Designing a minibinder for a nickel uptake protein

A tyrosine on a loop marks this site, offering a binder both an aromatic ring and a hydroxyl group. It belongs to the target, the nickel uptake substrate-specific transmembrane region from Planctomycetaceae.

Target sequence: MTHQRALTATALILIPLAWAGCSEHGPPLGSVSGTVTWNGEPVPFAYVVFQPVEPKGAYGAAYSDADGRYELLYSRDRRGALVGKHAVTVRTSSVDEIQVEDKKTGLMVTPPLPKGYRPKMEKQFERQVAAGDNAIDLEIKR

Starting binder, 78 residues: MSEEKLSPQEKADLEKFAIIADAAFESGAKKGAPLKQIAKELEKIIEEVAPKDDSPEMREIVERMKQVLADYKRKQAQ

In silico complex, binder last:
């Protein structure tokens, strides 16, 4: 005789509040890289900031390199920026601050700068960051 | 009596700069990235900006900057 005790569900079923709000992963990041250009020419040593606007959070930032390439850093160990809409700022550096070592001479030189380059200029963009890899070029025009 | 203190936004910007500098030094931006200029800016902040604010938050930021700079200089000596 097989006795299956019908363990009737007791009336102790509390209404579970959704507690899924405590995610240990935090908001997702997308990796962000691209090129800063001015009228199609690369802008070295530009400071790029991706400030999330909704939701608010920590920004990702980077300097462009001698080829105008940048890769955002969110924190020491995490690259990119929060997924979502961003207010993006690019700031050009003073010419005196754009110095690289010439590999042949060892002297500090200013690399080629775009025609019409304006130092200490700030430009703003709006961009979306998706999960995964984002290639986002930032073209400064007159 | 009071020293000029940095705003919370200014401290956040300094902390982010320390993180960005550390990453630039560690990635081995050998393509002529301005690592020397970044190092000089860290030195300037440590010597000229940081003394304006002696809060625990600022002390932590300064310690991070000093460590980032020391690591960079050690690698350059190799």
């Amino acid at each position: 005789m097989t006795h299956q005790r019908a363990l009737t569900a007791t009336a102790l079923i509390l209404i579970p509040l959704a507690w899924a709000g405590c995610s240990e992963h935090g908001p997702p990041l997308g990796s962000v890289s691209g090129t800063v250009t001015w009228n199609g020419e690369p802008v070295p040593f530009a400071y790029v900031v991706f400030q999330p606007v909704e939701p608010k959070g920590a920004y990702g930032a980077a300097y462009s390199d001698a080829d105008g390439r940048y890769e955002l850093l969110y924190s020491r160990d995490r690259r990119g920026a929060l997924v979502g809409k961003h207010a993006v700022t690019v700031r050009t550096s003073s010419v005196d601050e754009i110095q690289v070592e010439d590999k042949k001479t060892g002297l500090m030189v200013t690399p080629p700068l775009p025609k019409g380059y304006r130092p200490k200029m700030e430009k703003q963009f709006e961009r979306q960051v998706a999960a995964g890899d984002n290639a986002i070029d930032l073209e400064i025009k007159r | 009596m009071s020293e000029e203190k940095l705003s919370p936004q200014e401290k956040a910007d300094l902390e982010k700069f320390a993180i960005i500098a550390d990453a630039a030094f560690e990635s081995g931006a050998k393509k002529g990235a301005p690592l020397k200029q970044i190092a000089k800016e860290l030195e300037k902040i440590i010597e000229e900006v940081a003394p304006k604010d002696d809060s625990p938050e600022m002390r932590e930021i300064v310690e991070r900057m000093k460590q980032v700079l020391a690591d960079y200089k050690r690698k350059q000596a190799q």

At the start, the binder's first helix lies against that tyrosine, Tyr59, as well as the target's Ala61 to Tyr63 strand and Leu73 to Arg76 loop. Each trial makes one or two swaps in the template, the best binder so far. All structures and binding effects here are computed, and only experiments could confirm them.

1. What do I20M in helix 1 and P34M in the following loop do? The design scores far below the template. Binder Ile20 had rested on target Ala61, Ala62 and Tyr63, and Pro34 on target Phe45, but now no reliable pose emerges. Flexible methionines may fit these surfaces poorly, though neither swap is isolated.

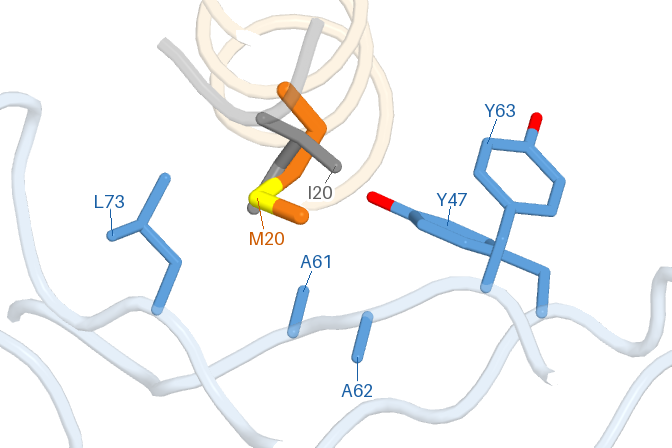
I20M beside target Ala61, Ala62 and Tyr63, with the old side chain gray, the new one orange and target residues blue. The close-ups each come from a single predicted structure, whose polar contacts are dashed; a bond that most other predictions lack is treated as absent in the text.

2. How does Q37H in helix 2 fare? The modelled interaction gets stronger, and this becomes the template. Glutamine only grazed target Asp96, Glu97 and Gln99, whereas histidine settles against Phe45 and Glu97 in a shifted pose. Its flat ring probably offers a better packing surface.

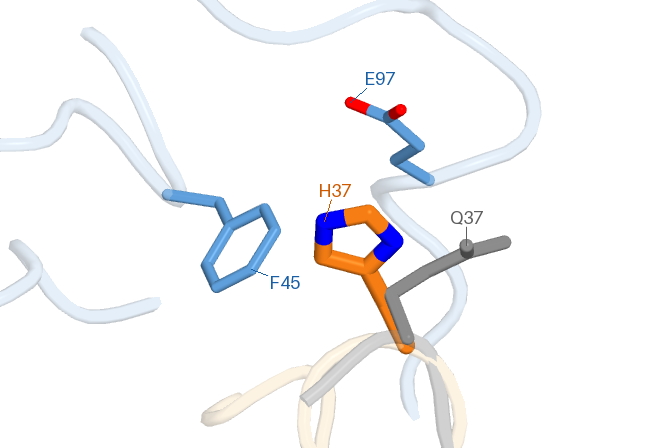
Q37H near target Phe45 and Glu97, with the old binder laid onto the new pose.

3. Does Q9E, early in helix 1, matter? It scores about level with the template, which stays. A faint contact with target Tyr59 disappears, while binder Pro34 reaches target Ile98 as the pose shifts.

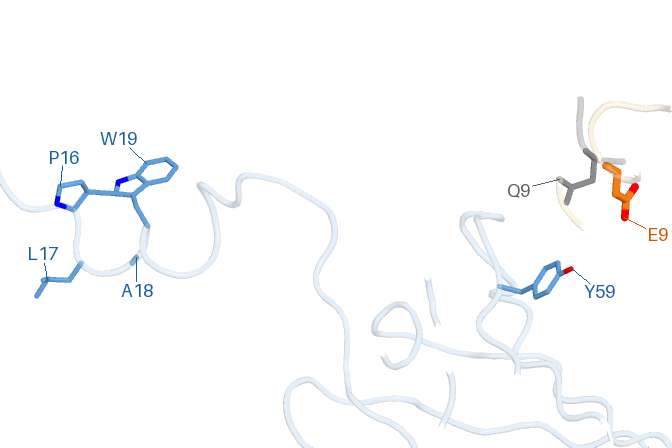
Q9E with target Trp19 and Tyr59.

4. What happens when D13E lengthens an acid in helix 1? The modelled interaction gets weaker. Aspartate hydrogen-bonded to target Tyr59, while glutamate leans on target Leu12 and Tyr59 without that bond. Since the charge is unchanged, side-chain length seems to matter.

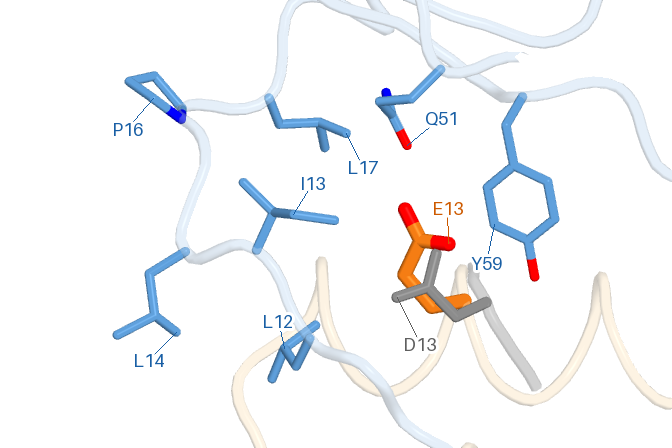
D13E with target Leu12 and Tyr59.

5. What if D13E comes with F17R, one turn along? The pair scores below the template. The bond to target Tyr59 goes again, and where binder Phe17 lay against target Tyr63, arginine merely brushes Tyr47. Both losses may contribute.

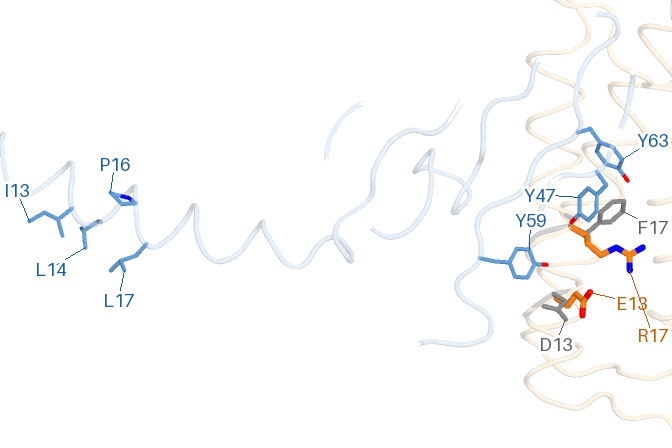
D13E and F17R with target Tyr47, Tyr59 and Tyr63.

6. How does D13E do alongside E41L in helix 2? Predicted binding weakens. Binder position 41 has no lasting target contact in either form, and Glu13 hardly reaches target Tyr59. Binder Pro34 gains target Ile98 and Val100, apparently too little to offset the missing hydrogen bond.

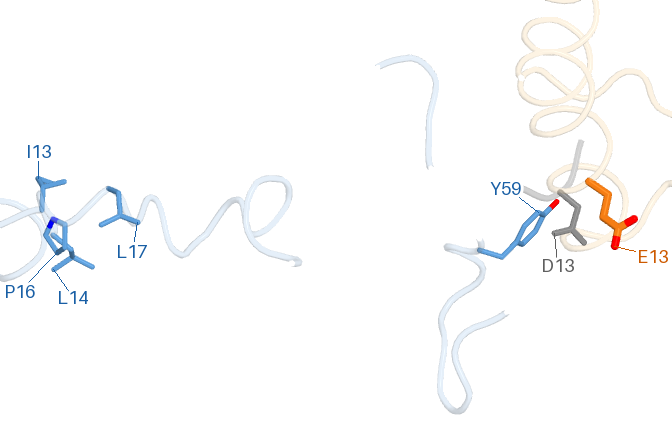
D13E with target Leu17 and Tyr59.

7. What follows from A12E in helix 1 plus H37Q? The result falls below the template. Binder Glu12 gains only a glancing contact with target Ala58. The restored Gln37 keeps target Glu97 but loses Phe45, and binder Ile20 leaves target Tyr47. Given trial 2, removing the histidine is the likelier cause.

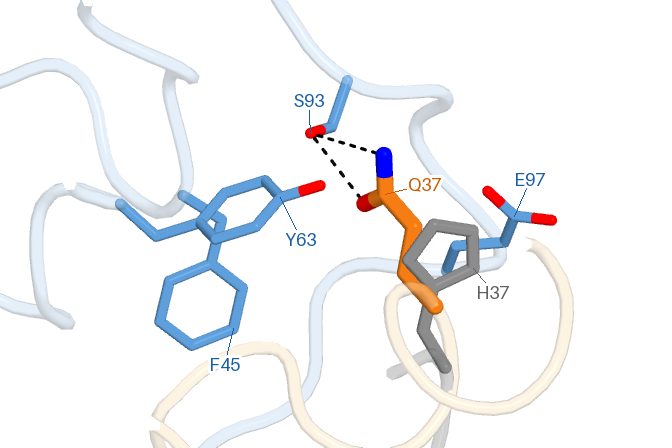
H37Q with target Phe45 and Glu97.

8. What does the nonpolar swap Q9M do in helix 1? It weakens the modelled interaction. Methionine gives up glutamine's light touch on target Tyr59, and binder Asp13 stops packing against that ring. As trial 3 lost the same light touch harmlessly, the indirect change may matter more.

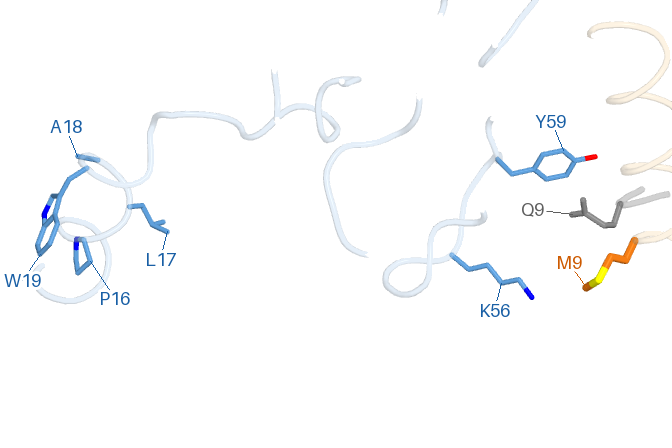
Q9M with target Trp19, Lys56 and Tyr59.

9. How does D13L, removing a charge from helix 1, compare? It scores far below the template. Leucine cannot make aspartate's hydrogen bond to target Tyr59, and the binder can no longer be placed with confidence. Together with D13E, this suggests a need for a short, polar side chain.

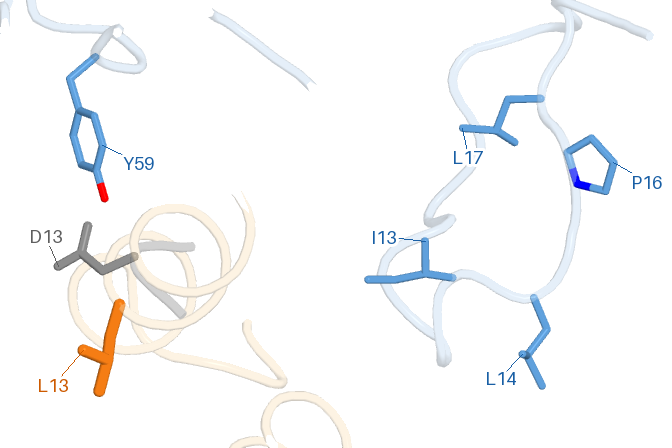
D13L with target Leu17 and Tyr59.

10. What is the effect of K16L, midway along helix 1? The modelled interaction gets weaker. Lysine hydrogen-bonded to the target backbone at Tyr59 and Tyr74. Leucine still rests on Tyr59 and adds Ala61, and binder Ile20 gains target Leu73, but this packing seems not to replace those bonds.

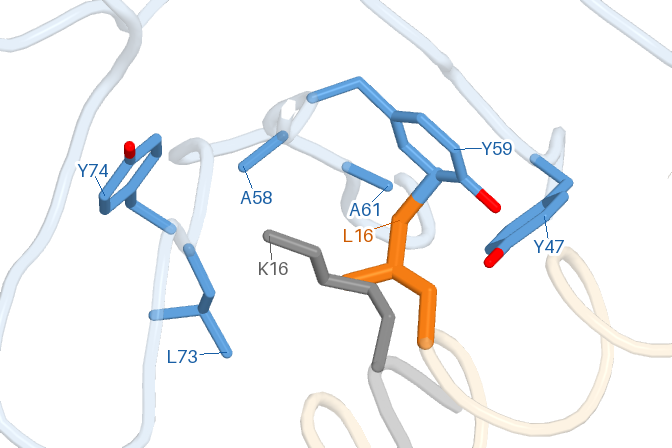
K16L with target Tyr59, Ala61 and Tyr74.

11. What about I19V in helix 1 with R64H in helix 3? The pair scores above the template, and both swaps are carried forward. Valine keeps target Ser75 and Arg76 and adds Leu73, although binder Phe17 leaves target Tyr63. Histidine lies against target Arg76, where the binder's arginine had no steady partner. A snugger fit or less charge repulsion could explain the gain, but the swaps cannot be separated.

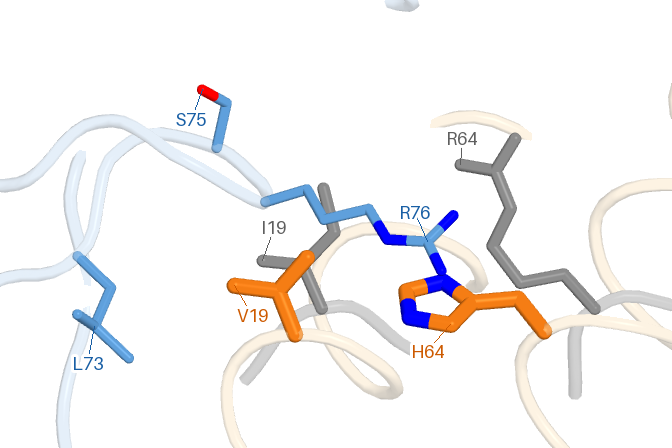
I19V and R64H with target Leu73, Ser75 and Arg76.

12. Do P8N in helix 1 and E60L in helix 3 change anything? Yes, predicted binding gets weaker. Neither position engages the target steadily before or after, and binder His37 even gains a hydrogen bond to target Glu97. The contacts do not explain this result.

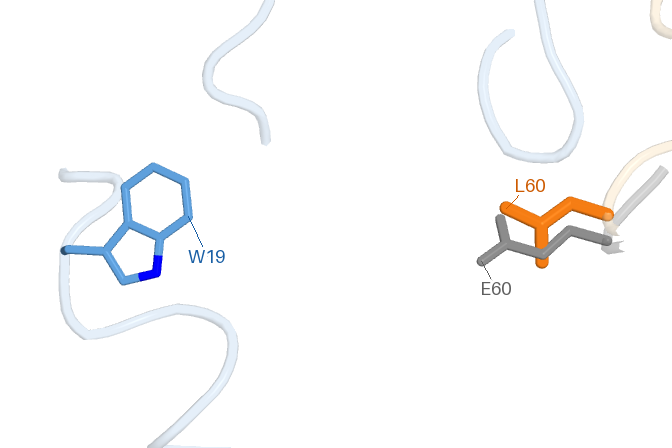
E60L with target Trp19.

13. What comes of A23Q, late in helix 1? The modelled interaction is essentially unchanged, so the template stays. Alanine skimmed target Leu73, while glutamine presses against it and hydrogen-bonds to Arg79. The cost of ordering and desolvating glutamine may cancel that gain.

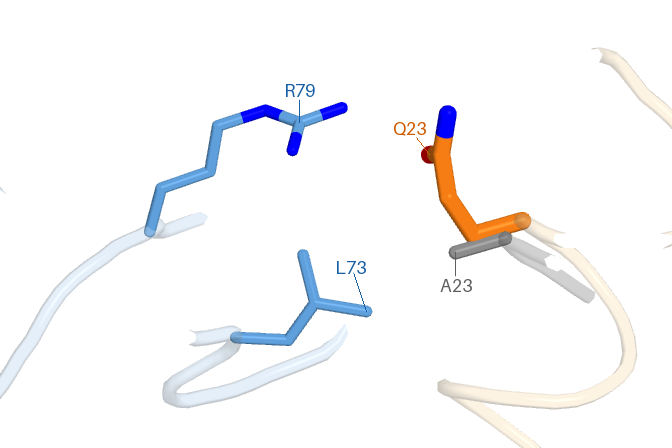
A23Q with target Leu73 and Arg79.

14. How does A33F fare in the loop after helix 1? It scores above the template and replaces it. Alanine scarcely reached target Phe45 and Val100, whereas phenylalanine sits against Phe45, Tyr63 and Asp65. The large ring probably fills space beside the target's two aromatic side chains.

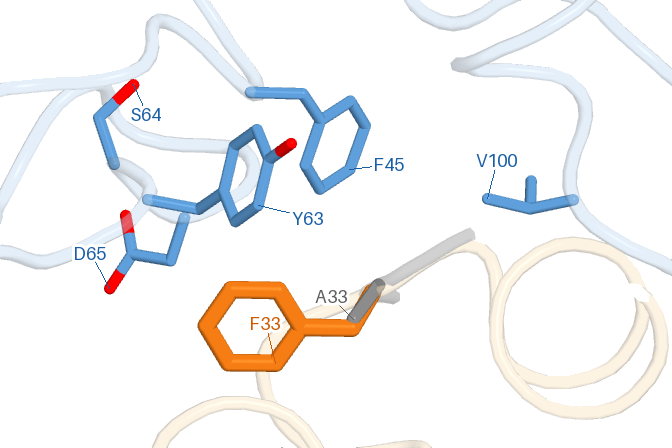
A33F with target Phe45, Tyr63 and Asp65.

15. What happens when A23Q is paired with A24P in helix 1? The modelled interaction gets much weaker. Binder Gln23 only grazes target Leu73, and position 24 stays off the interface. Binder Ile38 gains target Tyr63, but the binder's loop loses contacts with target Asp65, Ala66 and Ile98. Since A23Q alone was neutral earlier, proline distorting the helix is the likely cause.

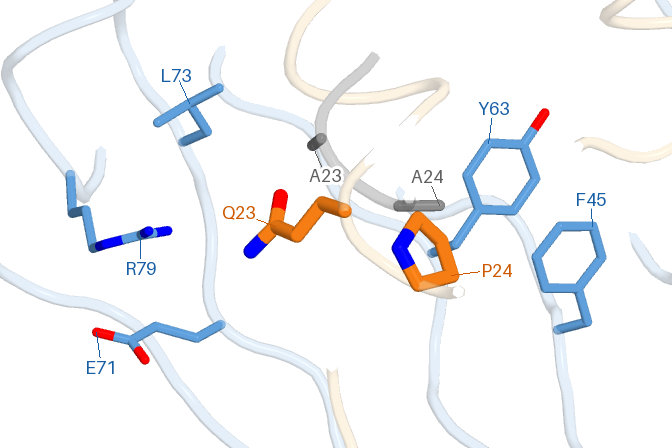
A23Q and A24P with target Tyr63, Leu73 and Arg79.

16. Can arginine stand in for lysine, with K16R in helix 1 and K36R in helix 2? This design scores below the template. Binder Arg16 keeps the bonds to the target backbone but loses target Ala61. Binder position 36 trades a salt bridge with target Glu101 for contact with Met108. Either loss could be responsible.

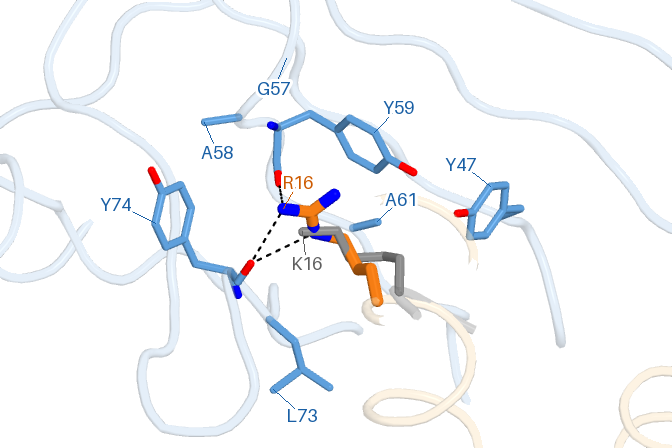
K16R with target Tyr59, Ala61 and Tyr74.

17. What do K16E in helix 1 and F33M in the loop do together? Predicted binding becomes far weaker. Glutamate touches target Ala58 and Tyr59 but cannot donate lysine's hydrogen bonds. The binder takes a different pose, with methionine on target Ala62 and Leu73 instead of Phe45, Tyr63 and Asp65. Each swap plausibly removes an anchor.

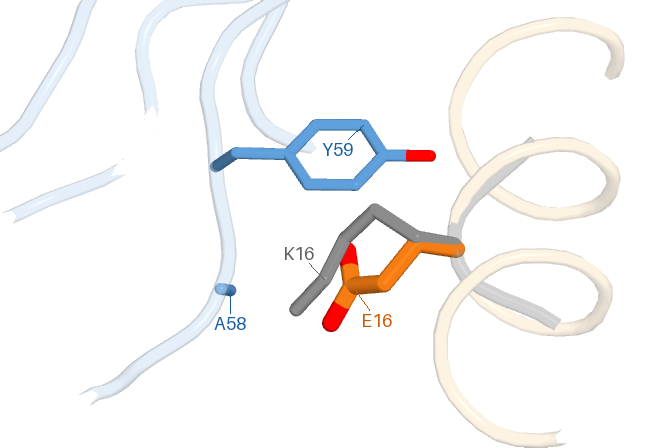
K16E near target Ala58 and Tyr59, with the old binder laid onto the new pose.

18. Where does the loop swap P34N leave the design? It scores below the template. Proline nestled against target Phe45, Glu97 and Ile98, while asparagine just brushes Val100 and Glu101. Binder Lys31 loses its backbone bond to target Ala66, and new contacts, including its salt bridge to target Asp67, do not appear to compensate. Proline's rigidity may hold the loop in shape.

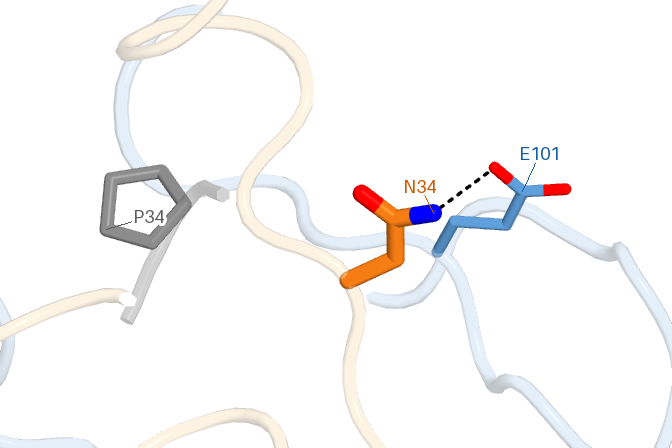
P34N near target Glu101, with the old binder laid onto the new pose.

The best design comes from trial 14. It carries I19V, A33F, Q37H and R64H, scores far above the start, and has a confidently predicted interface.

Final sequence: MSEEKLSPQEKADLEKFAVIADAAFESGAKKGFPLKHIAKELEKIIEEVAPKDDSPEMREIVEHMKQVLADYKRKQAQ

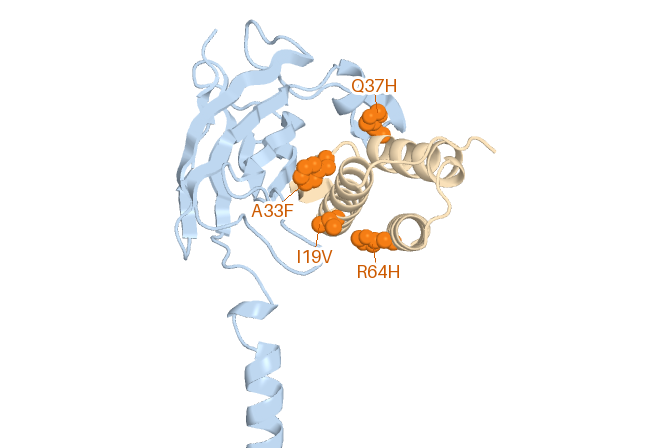
The final complex, with the target pale blue, the binder pale orange and side chains that differ from the start as orange spheres.

For this target, the predictions favor precise polar contacts around its Tyr59: a short aspartate at binder position 13, and a lysine at 16 to bond to the target backbone. Branched nonpolar residues at binder positions 19 and 20 cover target Leu73, Ala61 and Tyr63, while binder Glu15 and His64 meet target Arg76.

Around target Phe45 and Glu97, the predictions favor rings, namely binder Phe33, Pro34 and His37, with binder Lys36 pairing with target Glu101. They argue against a longer or nonpolar side chain at binder position 13, losing the hydrogen-bond donor at 16, replacing the loop's proline, and putting a proline late in helix 1.